Variants of a minibinder against an Aeromonadaceae chitinase

The target was a chitinase from Aeromonadaceae, possibly a single domain of it: MLKRTLLVAAMLSCLQPAFADDDSAQTRALFLRGEMNNWEAPAAAKMTVQATDLLSVKTQLQASHGAYKFKIADEKWKSDTTYGQFDPTSKVESGKPVVVKAGYQWGDMKFTPAADGSYTFTLDRRDPAKVIVTVSKD

The starting design was a 68-residue minibinder: SLYTPEIDRAMRAAAPRMTERQFRRFQSAFRRLVELVSLLDEERGGELWSLHQKFGNYFSQARRRKAQ

A model of the two together, with the target as the first chain:
Amino acid sequence: MLKRTLLVAAMLSCLQPAFADDDSAQTRALFLRGEMNNWEAPAAAKMTVQATDLLSVKTQLQASHGAYKFKIADEKWKSDTTYGQFDPTSKVESGKPVVVKAGYQWGDMKFTPAADGSYTFTLDRRDPAKVIVTVSKD
Amino acid sequence: SLYTPEIDRAMRAAAPRMTERQFRRFQSAFRRLVELVSLLDEERGGELWSLHQKFGNYFSQARRRKAQ
């Protein structure tokens, strides 16, 4: 009885897809999700691949809003592609990188635009040990 | 989908009535629920997280109004 239970658990673990459909963290579409778009994933917030593991998107922000809370995540908020800031005391400042990690335990990033206009949000995953978000004014 | 107009209306109504302590307690419990559900059904976990993010947004909006 115990051997069959352990075997079934081991078999279920082995049957978890190592080759799931093309819905991997690397291929999944990612979005800028935050107070600028009510945390939705509109087409305009879809990040564009600039190079392998380097993604960005431009968006309009207004200084009168104050700080914008945001995350970078896929449309379905999967835990392996829901990025939040590693250091909860960090603030995103223009041109200054912030380390992020995937998982629900990591908090919202906050960015306060000094002026109205277009801003570029960049997710840099080229070093998997140190994923970075930057925000800069265009 | 777990996100319905009825749930959204309830979240919008409840957010301004919560204290910061109540909201933190709610957030902590809800995150643990999402983590558990995500182990069993990743898609449902993501849907629950979406509700959590929207409620957090409504709470933040309500706090900004009171600070005015």

All structures and binding outcomes described here were computed, and none was measured in an assay.

In round 1, Asn57Arg, in the binder's third helix, scored below the starting design, which served as the parent (the best design so far). Asn57 had hydrogen-bonded to target Asn38 and rested against target Trp39. With arginine, the binder could not be placed confidently, suggesting that a long, charged side chain was a poor substitute for the compact amide.

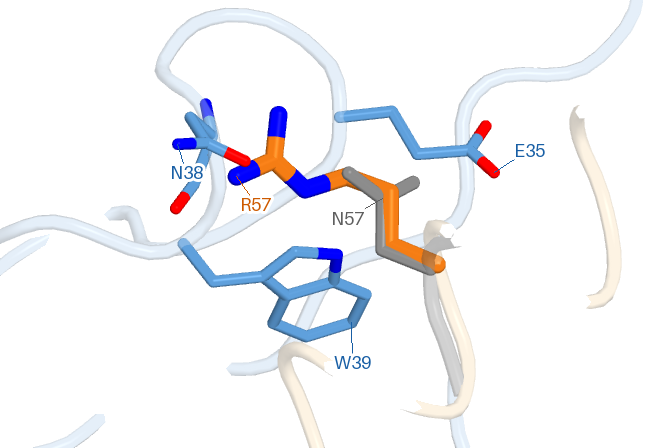
Asn57Arg overlaid on the parent's pose, with the old side chain gray, the new one orange, and target Glu35, Asn38 and Trp39 blue. The close-ups each come from a single predicted structure, whose polar contacts are dashed; the description keeps to bonds found in a majority of the models.

Round 2 tested Asn57Gln, which was predicted to weaken binding. Glutamine kept the amide but added a methylene group, and no reliable pose emerged. The extra length may have moved the amide out of register with target Asn38.

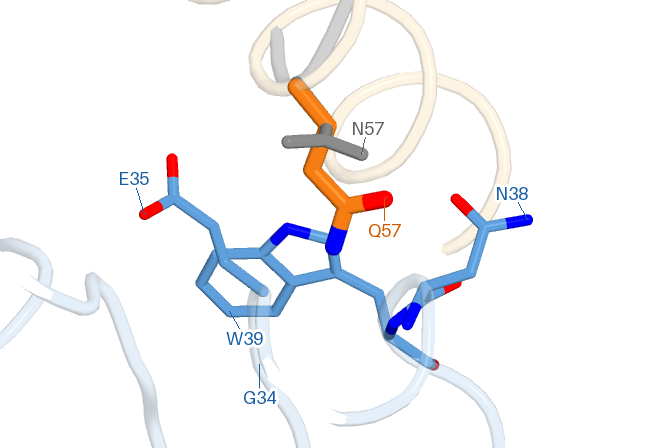
Asn57Gln overlaid on the parent's pose, beside target Glu35, Asn38 and Trp39.

Arg64Asn, near the end of helix 3, reduced predicted binding in round 3. The parent's arginine formed a salt bridge with target Glu35, for which asparagine had neither the charge nor the reach. Losing that pair was a plausible cause, although the variant's own contacts were uncertain.

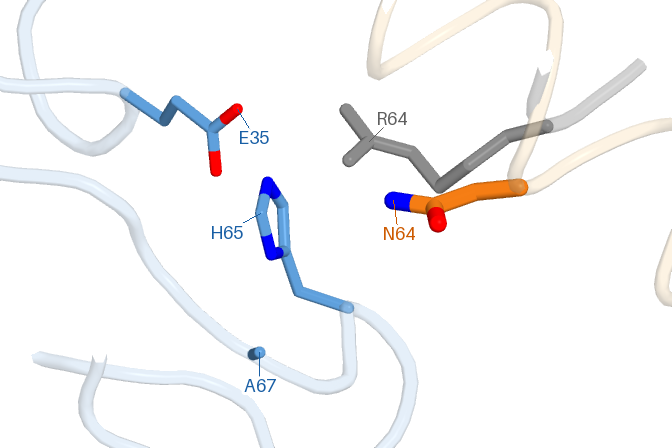
Arg64Asn with target Glu35, His65 and Ala67.

In round 4, Asn57Thr made the design less likely to bind, by the model, and left it without a dependable pose. Threonine is small and polar, but its branched shape and hydroxyl probably could not reproduce the fit of asparagine against target Asn38 and Trp39.

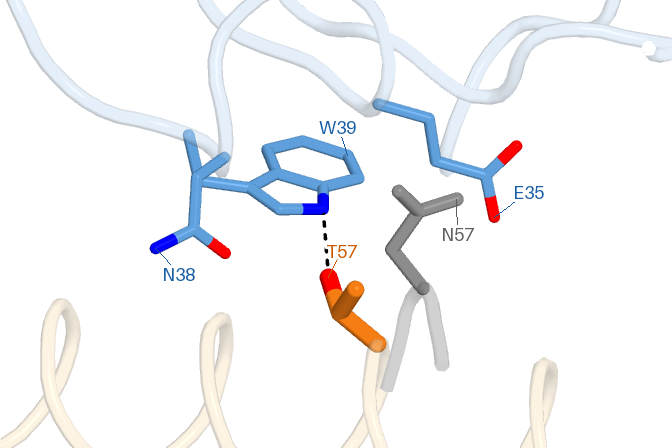
Asn57Thr with target Glu35, Asn38 and Trp39.

The round 5 edit, Gln53Glu in helix 3, was expected to hurt. Gln53 lay against target Trp39 and Trp77, whereas the variant's position on the target was unresolved. Since the two side chains are nearly the same shape, the likely cost was a negative charge partly shielded from water by aromatic rings.

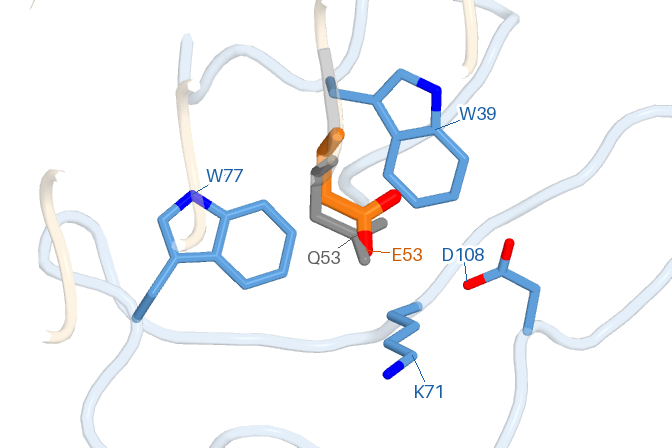
Gln53Glu with target Trp39, Lys71, Trp77 and Asp108.

Trp49Asp, also in helix 3, scored below the parent in round 6. The binder's indole ring had packed against target Trp77 and Tyr104. A short carboxylate offers little surface to such aromatic partners, which may explain why no convincing complex was obtained.

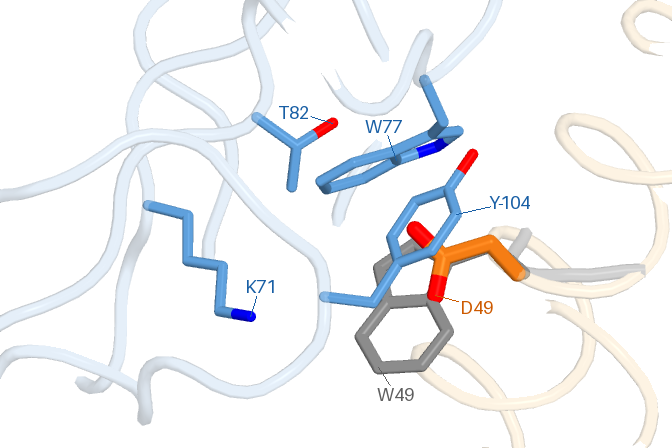
Trp49Asp overlaid on the parent's pose, beside target Lys71, Trp77 and Tyr104.

Round 7 introduced Gly45Val, early in helix 3, and predicted binding was reduced. The glycine only grazed target Tyr104, and the valine variant had no trustworthy pose. A branched side chain may have crowded a spot where the helix passed close to the target.

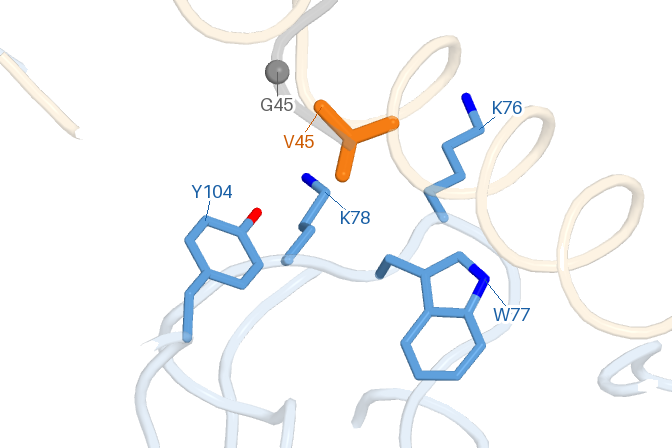
Gly45Val overlaid on the parent's pose, beside target Lys76, Trp77, Lys78 and Tyr104.

At the next position, Gly46Trp was predicted to weaken binding in round 8. Gly46 made marginal contact with target Lys76, Trp77 and Tyr104. With tryptophan the placement became uncertain, possibly because the space between those residues was too small for an indole.

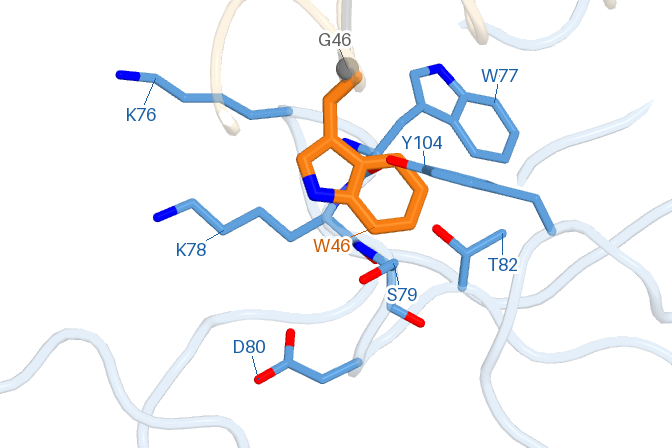
Gly46Trp overlaid on the parent's pose, among target residues including Lys76, Trp77 and Tyr104.

Gly46Tyr, in round 9, also scored below the parent and gave no reliable pose. That two different aromatic residues fared poorly supported the inference that there was little room beside target Lys76, Trp77 and Tyr104. The starting design remained the parent.

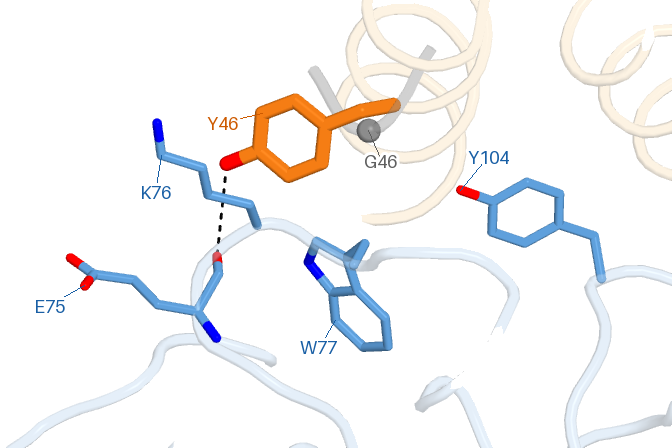
Gly46Tyr with target Glu75, Lys76, Trp77 and Tyr104.

Round 10 introduced Ser50Phe, in helix 3, and predicted binding was improved. Serine had scarcely reached target Trp77, whereas phenylalanine packed against target Trp39, Glu40 and Trp77. The ring appeared to fill an underused space and cover nonpolar surface on the two tryptophans. Bulk was thus favored just one helical turn from Gly46, and the edit was carried forward.

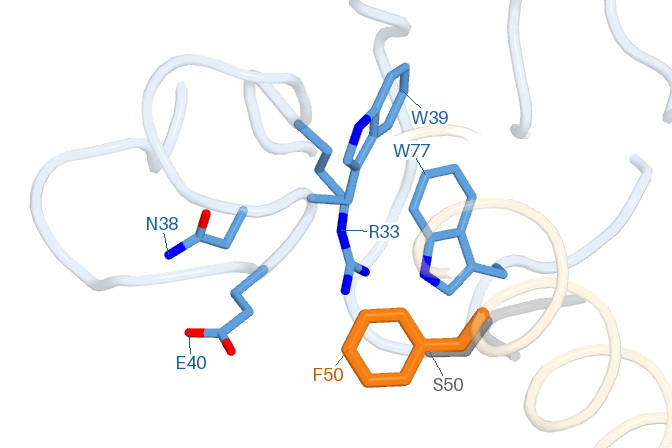
Ser50Phe with target Trp39, Glu40 and Trp77.

In round 11, Ser60Arg, farther along helix 3, scored far below the new parent. Ser60 had hydrogen-bonded to target Lys69, and the variant could not be positioned with confidence. Replacing a small hydroxyl with a large cation next to a lysine probably brought repulsion, crowding or both.

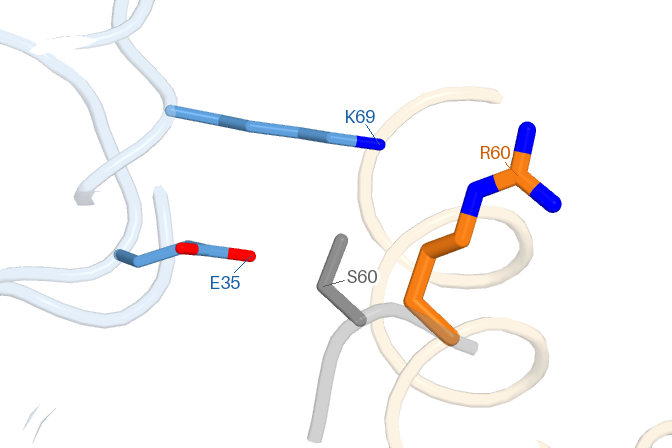
Ser60Arg with target Glu35 and Lys69.

Gln27Met, in helix 2, was predicted to strengthen binding greatly in round 12. Neither residue made a persistent contact with the target, although binder Asn57 gained a hydrogen bond to target Trp39. Direct contacts did not explain the result; methionine may have acted through the stability or packing of the binder's own helices. The parent now carried Gln27Met/Ser50Phe.

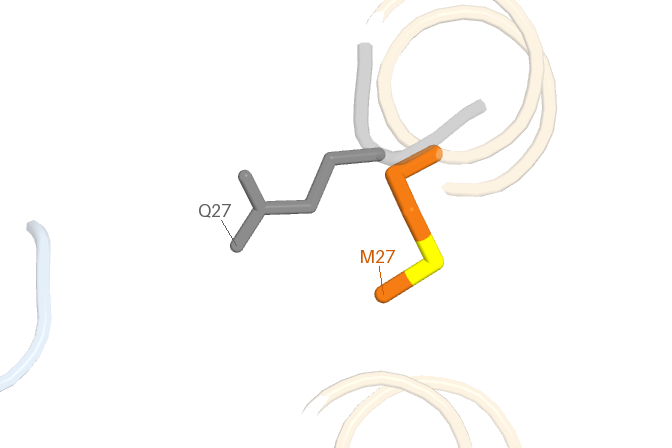
Gln27Met, with no target residue near enough to be drawn.

Ser38Ala, in helix 2, left predicted binding essentially unchanged in round 13. Serine and alanine each only brushed target Tyr104, so the hydroxyl seemed to contribute little. The edit was not kept.

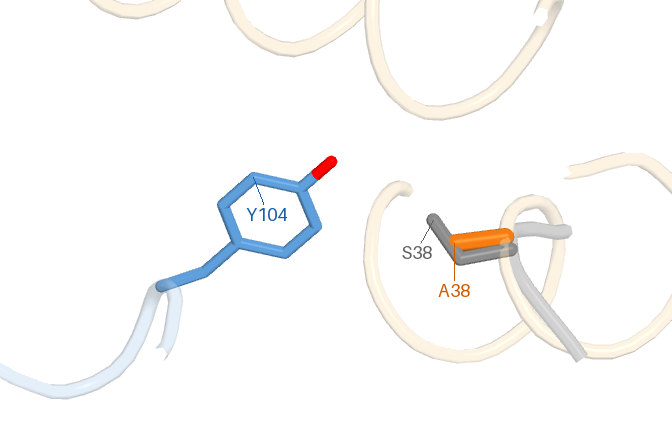
Ser38Ala with target Tyr104.

In round 14, Arg31Glu in helix 2 made the design much less likely to bind, by the model. Arginine had lain against target Tyr104 and Gln105, which the shorter glutamate hardly reached. Binder Glu43 gained a contact with target Lys76, but binder Asn57 and Arg64 lost their hydrogen bonds to target Trp39 and the backbone of target Ala67, respectively. The effect therefore seemed to spread to helix 3, though the roles of length and charge could not be separated.

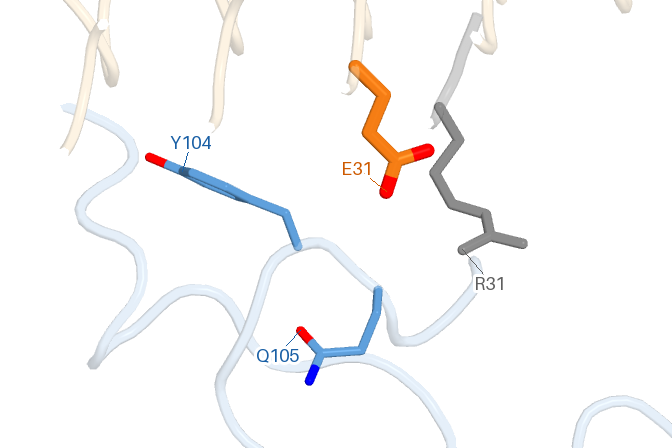
Arg31Glu with target Tyr104 and Gln105.

Round 15 applied Asn57Arg to the Gln27Met/Ser50Phe parent, where it was expected to hurt severely. Here Asn57 both packed against and hydrogen-bonded to target Trp39, and arginine again yielded no credible pose. The gains elsewhere had apparently not made this site more tolerant of a long cation.

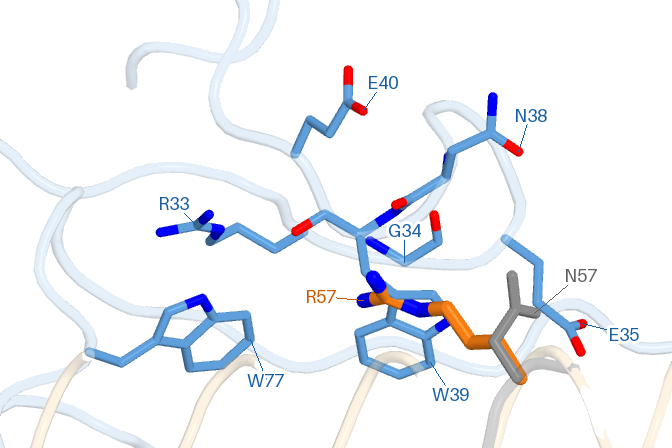
Asn57Arg overlaid on the parent's pose, among target residues including Glu35, Asn38 and Trp39.

Glu35Lys, in the binder's second helix, scored below the parent in round 16. The glutamate had only light contact with target Tyr104 and Gln105, while lysine packed against Tyr104. That closer contact did not account for the decline. One possibility was that the charge reversal was unfavorable in a helix already rich in arginine.

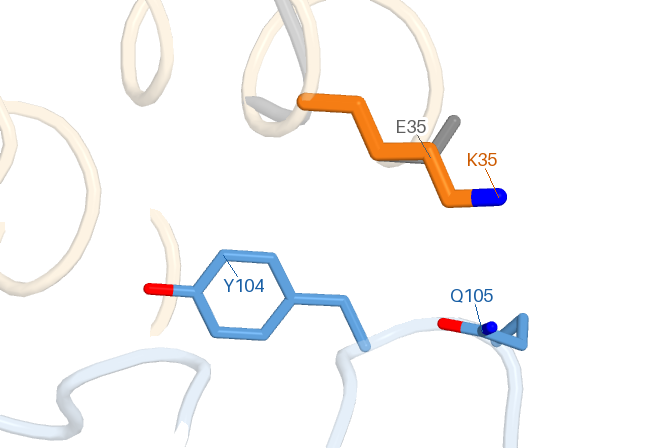
Binder Glu35Lys with target Tyr104 and Gln105, the parent overlaid on the variant's pose.

In round 17, Trp49Phe was expected to help. Tryptophan had contacted target Trp77 and Tyr104; with phenylalanine the binder shifted, and the ring sat against target Lys71, Trp77, Gln105 and Trp106. Binder Arg31 and Val34 moved from target Tyr104 to Trp106, to which binder Glu35 also formed a hydrogen bond. Binder Glu42 was no longer close to the like charge of target Asp80. Unlike aspartate in round 6, phenylalanine preserved an aromatic surface, and its smaller size relative to tryptophan plausibly let helix 2 settle onto target Trp106. This variant became the parent.

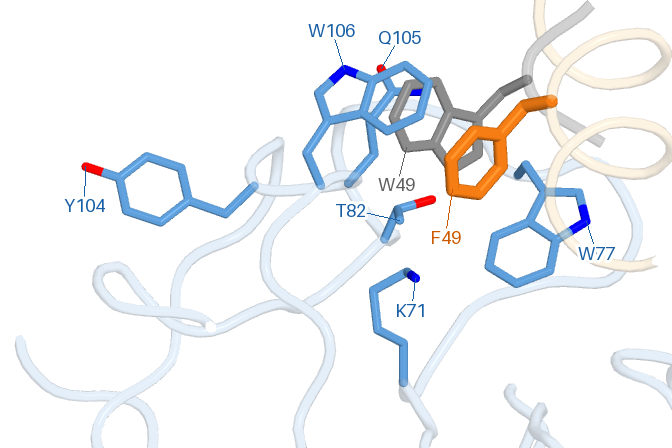
Trp49Phe with target Lys71, Trp77, Tyr104, Gln105 and Trp106.

Round 18 tested Asn57Arg on this parent, and predicted binding was sharply reduced. Asparagine had packed against target Glu35 and Trp39 and hydrogen-bonded to target Asn38, whereas arginine kept only the Trp39 contact. The pose shifted, bringing binder Val34 onto target Tyr104 and binder Phe49 onto target Thr82 and Tyr104. Binder Arg31, Val34 and Glu35 lost their interactions with target Trp106. Accommodating arginine thus appeared to undo much of the rearrangement of round 17.

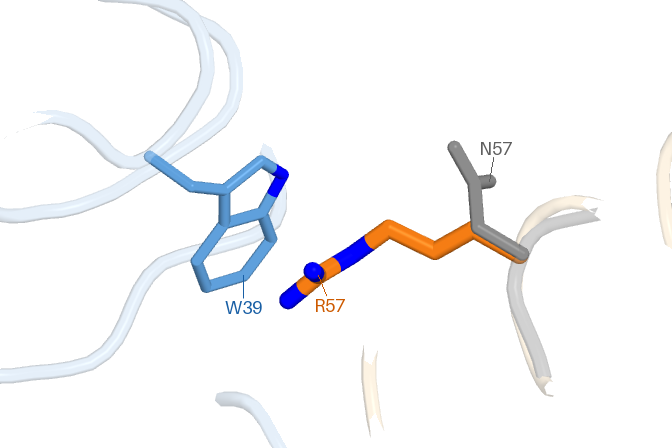
Asn57Arg with target Trp39, the parent overlaid on the variant's pose.

The best design overall was Gln27Met/Trp49Phe/Ser50Phe, which scored far above the starting design and had a confidently predicted interface. Its sequence was: SLYTPEIDRAMRAAAPRMTERQFRRFMSAFRRLVELVSLLDEERGGELFFLHQKFGNYFSQARRRKAQ

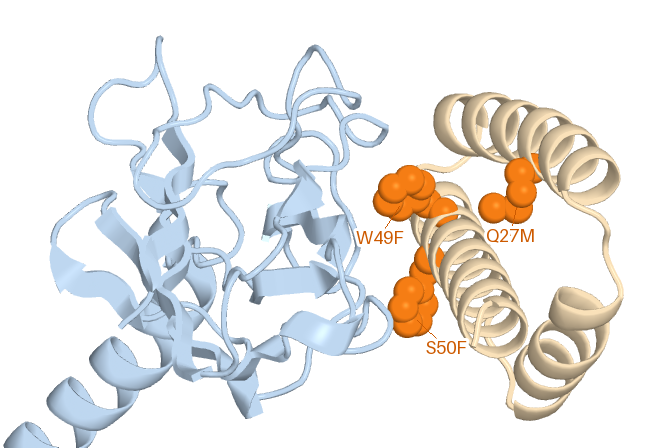
The final complex, with the target pale blue, the binder pale orange, and the side chains changed by Gln27Met/Trp49Phe/Ser50Phe as orange spheres.

Taken together, the predictions favored a binder that covered target Trp39, Trp77 and Trp106 with closely fitting side chains. On helix 3, phenylalanine was preferred to tryptophan or aspartate at position 49 and to serine at position 50. In the final model, Phe49 lay against target Trp77 and Trp106, and Phe50 against target Trp39 and Glu40. Binder Arg31, Val34, Glu35 and His52 completed the packing around target Trp106, with the long arginine preferred to glutamate at 31 and glutamate to lysine at 35. Methionine was strongly favored over glutamine at binder position 27, despite having no lasting contact with the target.

Around this aromatic center, the predictions favored polar residues of particular length and charge. Binder position 57 did best with asparagine, hydrogen-bonded to target Asn38, and position 53 with neutral glutamine, which in the final model packed against target Trp39 and hydrogen-bonded to target Asp108. Serine was preferred at binder position 60, as was arginine at 64, which finally engaged target His65. Salt bridges from binder Glu43 and Lys54 to target Lys76 and Glu40, and hydrogen bonds from binder Glu42 and Tyr58 to target Ser79 and Asn38, also lined the modelled interface, although no edit tested them. The changes to avoid, by the model, were added bulk at binder Gly45 or Gly46, negative charge at 31, 49 or 53, positive charge at 35, 57 or 60, a short neutral residue at 64, and even conservative replacements of Asn57.